Target, a COG3650 family protein from Novosphingobium (possibly a single domain of it): MPGDAADHRPWNGITAQETVHFMGTEPFWNGTVGPRGLTYATPGDEKGETAPVTRFAGRGGVSFSGVLSDKPTTLVVTPGECSDGMSDARYPFIVTLRIGETTLKGCGWTDREPRSRTGG

Starting binder, a 120-residue nanobody (VHH): QVQLQESGGGLVQPGGSLRLSCTASESILSIGLMGWYRQISGKERELVARIRLFIPLGDYSDSVKGRFTITRDNTKNTVYLQMNSLKRGDTAVYYCNAVRKKSGVKYEIWGQGTQVTVSS

Backbone model:
Amino acid sequence: MPGDAADHRPWNGITAQETVHFMGTEPFWNGTVGPRGLTYATPGDEKGETAPVTRFAGRGGVSFSGVLSDKPTTLVVTPGECSDGMSDARYPFIVTLRIGETTLKGCGWTDREPRSRTGG
Amino acid sequence: QVQLQESGGGLVQPGGSLRLSCTASESILSIGLMGWYRQISGKERELVARIRLFIPLGDYSDSVKGRFTITRDNTKNTVYLQMNSLKRGDTAVYYCNAVRKKSGVKYEIWGQGTQVTVSS
């Protein structure tokens, strides 16, 4: 029986209108991504750099592609329990940020899917 | 090894204000958590306020919310605790605390403490 199509619906855990907050601790970095672009910041550059991005929703998460500091940049957000390794906070998303040849791993959350807070 | 130096304690009347300072011997951009604990005589050390340097948000105990404010100055490697509307129950030794992460390992550092006395 030809003609059975797989369901290709994109993952909907984070809508196109939502802002994802993210951070990492090795090294320290943080930012946001959403309809107003991606902002990447560090404690030494708190205003950071902001770039427009194109959002792609896959089956297991979302990605955002753009350019930071003239380098190809991709942020990937997937569901999963994530720890910052410094506090007892838990985060609902795992993030991977690639800027050129540099890959940074961290955690993410949204207003609908916040961090859980136990002392942190 | 990071060392922490507190200052700003002293004697103050109820309703008064003090500002505590904690200066780190290294850049605080490499230190992920900094804050203040206090030990009221006869009690265990308790969190007062803490700031996460990888997400610049402060945490406060319920007993000090609205009266105390934690801030940082990265250029001076210093974290401040502004204490307003002081009460006799705020009398304690106040300790600066820092948590750093190096090669995946968490290290906790304490200052030597500074006395705050609220008395008329």

The site on the target combines strand residues, including M23, Y91 and W109, with loop residues such as T25, E26, F28, P43, the stretch from D84 to D88, R115 and R117. The starting binder meets it with all three CDR loops, and its framework residues R72 and N74 reach target E46.

Numbering is sequential along each chain, and residues belong to the binder unless marked as the target's. All structures and effects on binding are computed estimates, plausible but never measured.

## Candidate 1: S30R and S103R

Binding of the target after S30R and S103R is predicted to remain comparable. S30 in CDR1 only grazes target F28, and S103 in CDR3 only grazes target E26. The arginines do no more, despite the opposite charge available on that glutamate. The starting design remains the running best.

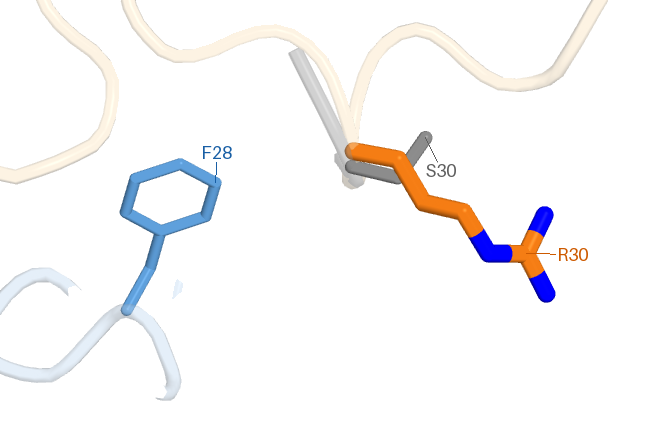
S30R beside target F28, with the old side chain in gray, the new one in orange and target residues in blue. The close-ups each come from a single predicted structure, whose polar contacts are dashed; a bond that most other predictions lack is treated as absent in the text.

## Candidate 2: S30K and G32S

In this binder, S30K with G32S is predicted to reduce binding sharply. Both CDR1 positions originally brush target F28, and G32 also brushes target M86. The mutant has no reliable placement on the target. Since position 30 has just tolerated arginine, suspicion falls on G32S: glycine may provide space or backbone freedom that serine cannot. The pair is dropped without either mutation being isolated.

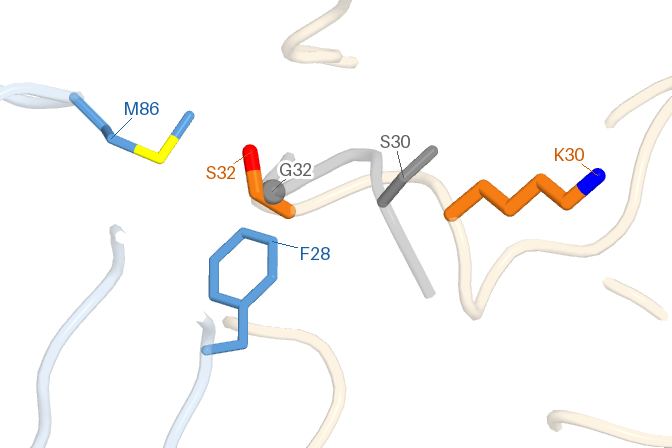
G32S and S30K with target F28 and M86.

## Candidate 3: I55L and V99W

Together, I55L and V99W probably impair binding, according to the prediction. I55 in CDR2 rests against target M23 and W109, and V99 in CDR3 against target M86. With both replaced, the complex cannot be modelled with confidence. Leucine's different branching or tryptophan's bulk could upset these hydrophobic fits. Neither is kept.

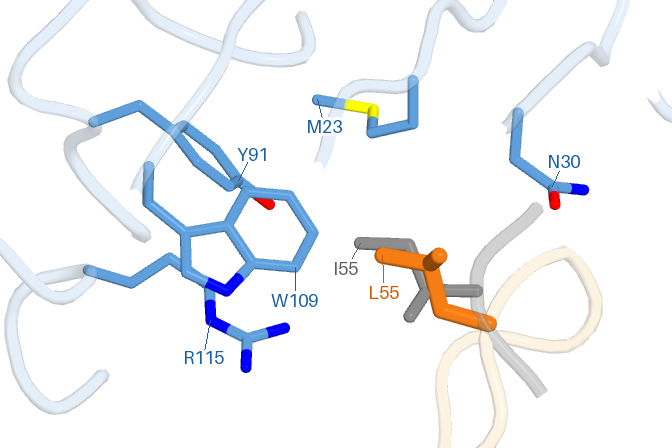
I55L among target M23, N30, Y91, W109 and R115.

## Candidate 4: K101W

For mutant K101W, predicted target binding is greatly diminished. K101 in CDR3 hydrogen-bonds to target T25 and the backbone of target D84, while lying along target E26, G85 and M86. Tryptophan leaves no dependable binding arrangement. A broad, rigid ring may not fit where a slender chain runs between two target loops. Lysine stays.

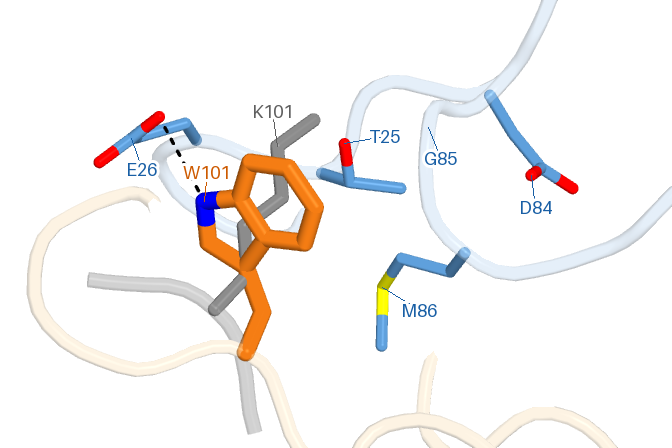
K101W with target T25, E26, D84, G85 and M86.

## Candidate 5: K101L and S103R

Modelled binding after K101L and S103R stays about level. Leucine gives up lysine's hydrogen bonds but still leans on target E26 and M86. Position 103 goes from slight contact to a backbone hydrogen bond with target E26, which may compensate. Aliphatic packing appears to be much of what position 101 supplies. The running best is unchanged.

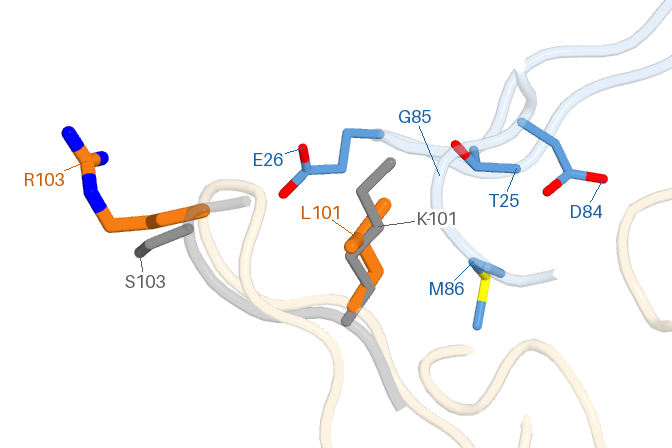
K101L and S103R with target T25, E26, D84, G85 and M86.

## Candidate 6: F54W and K102R

In this binder, F54W with K102R boosts predicted binding. F54 in CDR2 sits among target M23, T25, F28, D84 and M86. Tryptophan keeps all these neighbours and adds hydrogen bonds to target D84 and Y91. L53 also settles against target F28, and I55 against target R115.

Position 102 in CDR3 has no lasting target contact as either lysine or arginine. The larger ring with its polar NH is therefore the likelier cause, though it is not tested alone. Both mutations enter the running best.

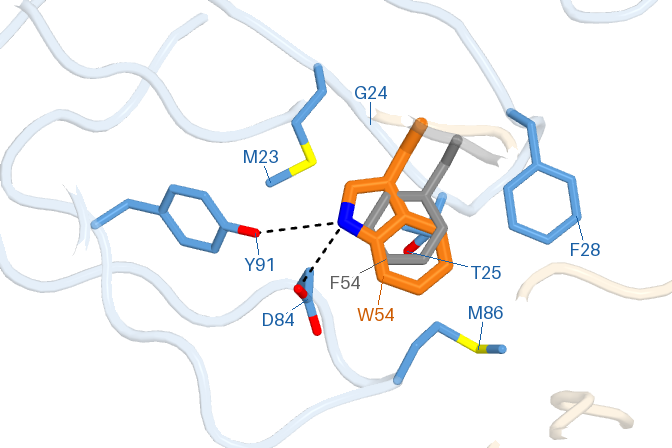
F54W among target M23, G24, T25, F28, D84, M86 and Y91.

## Candidate 7: K101H

K101H is expected to impair binding. In the running best, K101 forms a salt bridge with target E26 and lies against target M86. Histidine stays on that methionine and hydrogen-bonds to its backbone, but the salt bridge goes, as does K106's contact with target M86. Given the earlier tolerance of leucine, lost charge is unlikely to be the whole explanation; rings may suit this spot less than aliphatic chains. Lysine is retained.

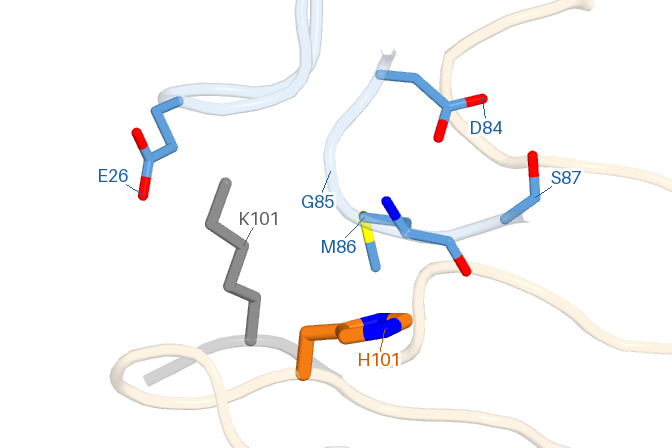
K101H with target E26, D84, G85, M86 and S87.

## Candidate 8: R52Y

Mutant R52Y shows greatly enhanced target binding in the prediction. R52 in CDR2 holds its positive charge close to target R115. Tyrosine removes that pairing, and both packs against and hydrogen-bonds to target S87 and R115.

The surroundings adjust too. L33 gains contact with target M86 and S87, and R50 forms a salt bridge with target D88. Meanwhile L53 leaves target F28 and P43, and W54 loses its hydrogen bond to target D84. Replacing repulsion with a well-seated ring plausibly drives the gain. R52Y is carried forward.

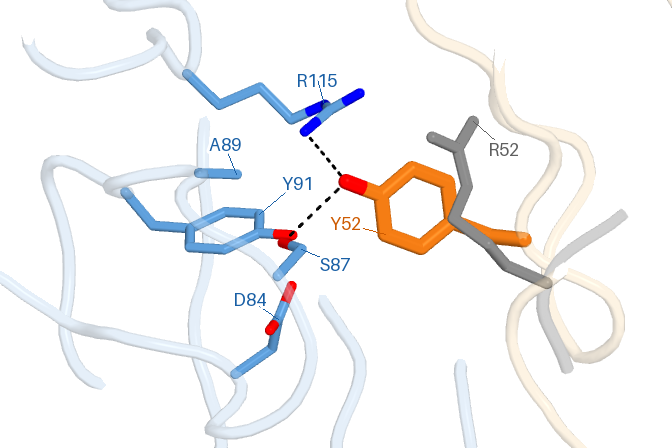
R52Y with target D84, S87, A89, Y91 and R115.

## Candidate 9: Y52I

Computed binding after Y52I deteriorates steeply. Isoleucine loses tyrosine's hold on target S87 and R115 and finds no steady partner. The binder shifts, recovering the earlier L53 and W54 contacts while losing those just gained by L33 and R50. Merely removing the positive charge seems insufficient, and a short branched chain may not span the gap. Tyrosine stays.

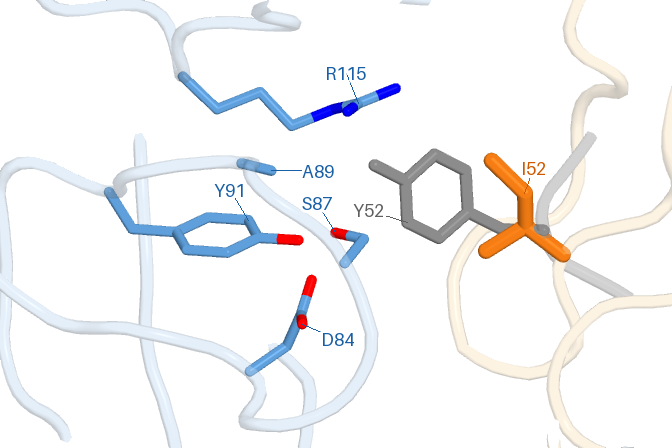
Y52I with target D84, S87, A89, Y91 and R115.

## Candidate 10: W54Y and V99W

In this binder, W54Y with V99W reduces predicted binding. W54 by now hydrogen-bonds to the backbone of target G24 and, through its own backbone, to target N30. Tyrosine preserves the packing but trades these bonds for one to target D84.

W99 scarcely reaches target M86, against which valine was seated. L33 also loses that methionine, and Y52 loses target S87. V99W has now appeared in two unfavorable pairs, which suggests excess bulk without proving it. Both mutations are dropped.

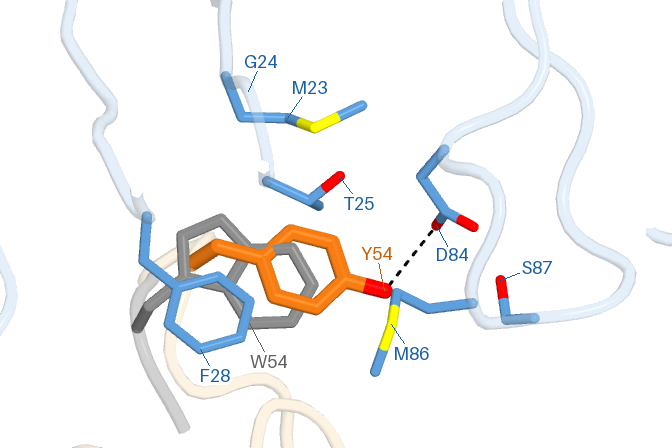
W54Y among target M23, G24, T25, F28, D84, M86 and S87.

## Candidate 11: S30G and Y52F

S30G and Y52F together make little difference to expected binding. Position 30 skims target F28 either way. Phenylalanine still rests on target S87 but lacks tyrosine's hydrogen bonds and its packing with target R115, and I55 slips off target W109. Set against the isoleucine result, this suggests that the ring at 52 matters more than its hydroxyl. The running best stands.

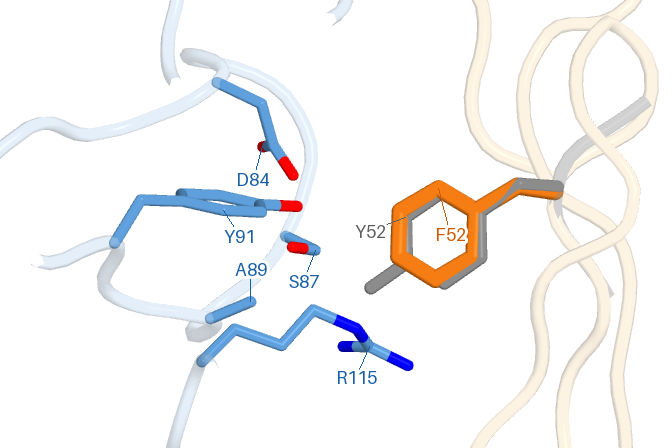
Y52F with target D84, S87, A89, Y91 and R115.

## Candidate 12: L57P and K106P

For the mutant with L57P and K106P, modelled binding is severely diminished. L57 in CDR2 packs against target W109 and R115, and proline loses both. In CDR3, K106's packing on target M86 dwindles to a light touch on target G85 and M86.

Y52 loses its hydrogen bond to target R115, and W54 gives up target M23 while gaining target N30 and P43. Proline restricts the backbone and lacks an amide hydrogen, so either mutation could distort its loop. Neither is kept.

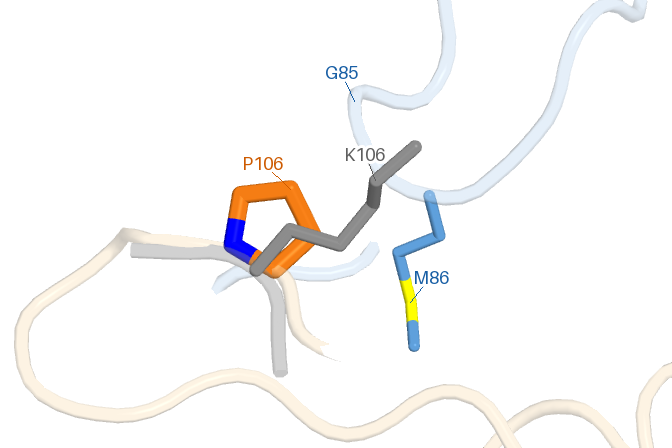
K106P beside target G85 and M86.

## Candidate 13: S30G and R102H

Binding after S30G and R102H is predicted to stay much the same. Glycine, like serine, only brushes target F28. R102 sits at the fringe of target E26, while histidine makes no sustained contact. I55 again loses target W109. Both mutated positions look peripheral here, and the running best carries on unchanged.

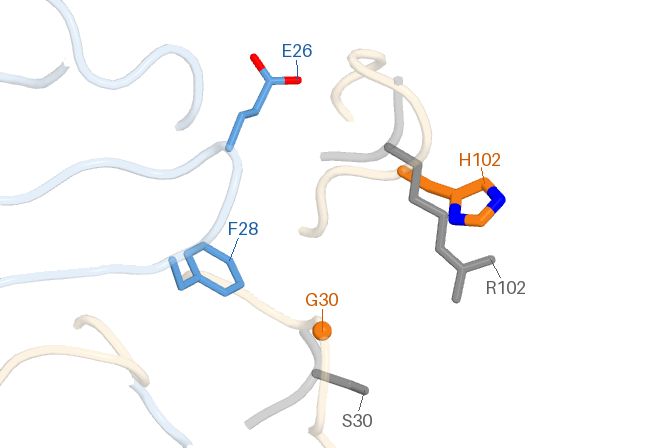
S30G and R102H with target E26 and F28.

## Candidate 14: Y52Q and R102S

In this binder, Y52Q with R102S strongly reduces computed binding. Glutamine loses target S87 and only grazes target R115, while serine gives up R102's faint contact with target E26. L33 leaves target M86, W54 loses its bond to target G24, and L53 returns to target F28 and P43.

Since position 102 has just tolerated a change, the missing ring at 52 is the likelier cause. A flexible polar chain seems a poor substitute for it. The pair is discarded.

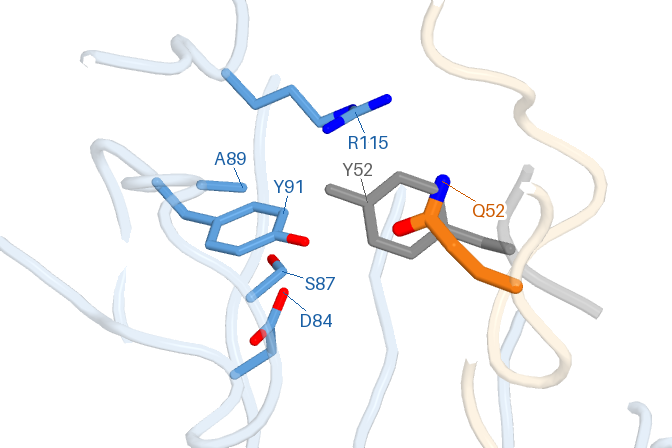
Y52Q with target D84, S87, A89, Y91 and R115.

## Candidate 15: R100K

R100K is predicted to make no real difference to binding. This CDR3 position keeps its positive charge and its marginal contact with target M86. I55 parts from target W109 once more, which suggests that this particular contact is dispensable. Arginine stays.

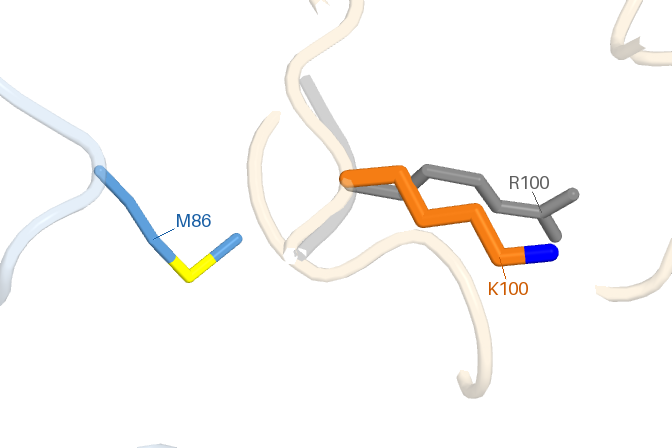
R100K beside target M86.

## Candidate 16: G104Q

Mutant G104Q preserves predicted target binding. G104 in CDR3 hydrogen-bonds to target E26 through its backbone, which glutamine does equally well. The added side chain finds no partner, and I55 again lets go of target W109. Glycine remains in the running best.

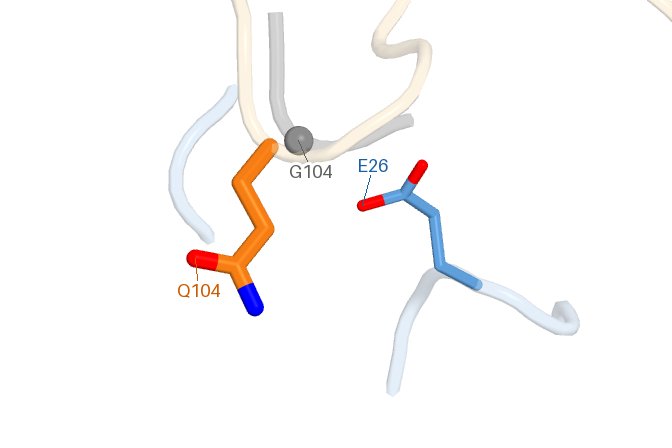
G104Q beside target E26.

## Candidate 17: G58S and D59Y

Modelled binding after G58S and D59Y deteriorates markedly. In CDR2, G58 lightly touches target R115, and D59 forms a salt bridge with it while lying against target R117. Serine loses contact, and tyrosine keeps only the packing on target R117.

R50's salt bridge with target D88 also disappears, and renewed bonds from R72 and N74 to target E46 apparently do not compensate. Removing an acid beside two target arginines is a plausible cause, though losing glycine's flexibility may contribute. Neither mutation is kept.

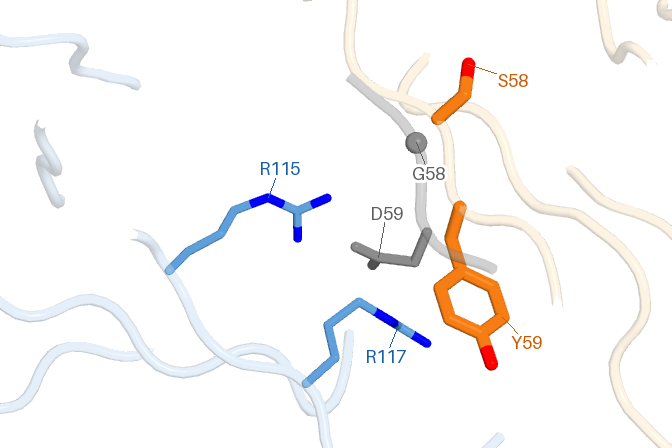
D59Y and G58S with target R115 and R117.

## Candidate 18: I31E and L57V

In this binder, I31E with L57V boosts expected binding. I31 in CDR1 only skims target F28 and M86, whereas glutamate packs against target F28 and P43. The smaller V57 keeps leucine's contacts with target W109 and R115.

S30 gains target P43, K101 gains target F28, and R50 moves away from the like charge of target R115. L33 loses target S87, and I55 loses target W109. Glutamate forms no salt bridge, so closer seating of CDR1 may be the benefit, but the two mutations cannot be separated. Both are carried forward.

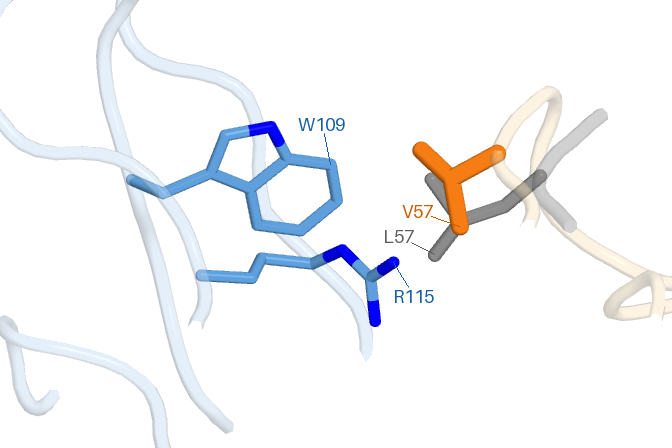
L57V with target W109 and R115.

## The resulting design

Candidate 18 is the best overall, carrying I31E, R52Y, F54W, L57V and K102R. Its interface is modelled with confidence, and its predicted binding is far better than that of the starting design.

Final sequence: QVQLQESGGGLVQPGGSLRLSCTASESILSEGLMGWYRQISGKERELVARIYLWIPVGDYSDSVKGRFTITRDNTKNTVYLQMNSLKRGDTAVYYCNAVRKRSGVKYEIWGQGTQVTVSS

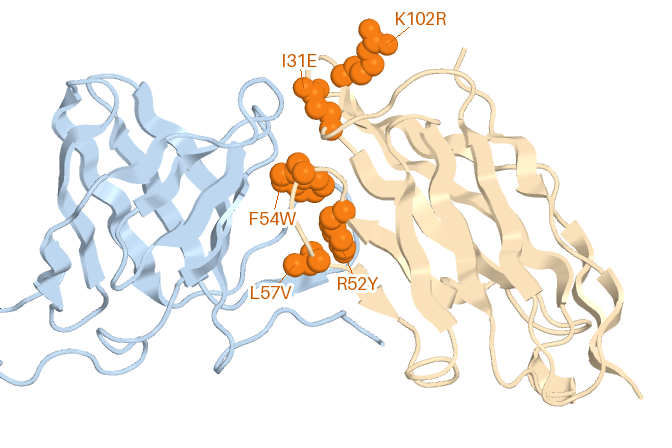
The whole final complex, with the target in pale blue, the binder in pale orange and side chains that differ from the start as orange spheres.

## What this target wants

The predictions favor an interface centred on CDR2. Position 52 wants an aromatic ring against target S87, with tyrosine also engaging target R115 and phenylalanine a workable substitute. At 54, the favored design places tryptophan among target M23, T25, F28 and M86. Aliphatic side chains at 55 and 57 cover target M23 and W109, respectively. Opposite charges complete this side, with D59 facing target R115 and R50 facing target D88.

L33, V99, K101 and K106 gather around target M86. Position 101 favors a non-aromatic chain, with lysine also able to bond to target T25 and E26. E31 rests on target F28 and P43. Positions 30, 100 and 102 to 104 accept some variation with little predicted effect.

The predictions disfavor arginine, isoleucine and probably glutamine at 52, and tryptophan or histidine at 101. Judging only from paired mutations, they also advise caution with bulk at 99, prolines at 57 and 106, replacing the glycines at 32 and 58, and removing the acid at 59.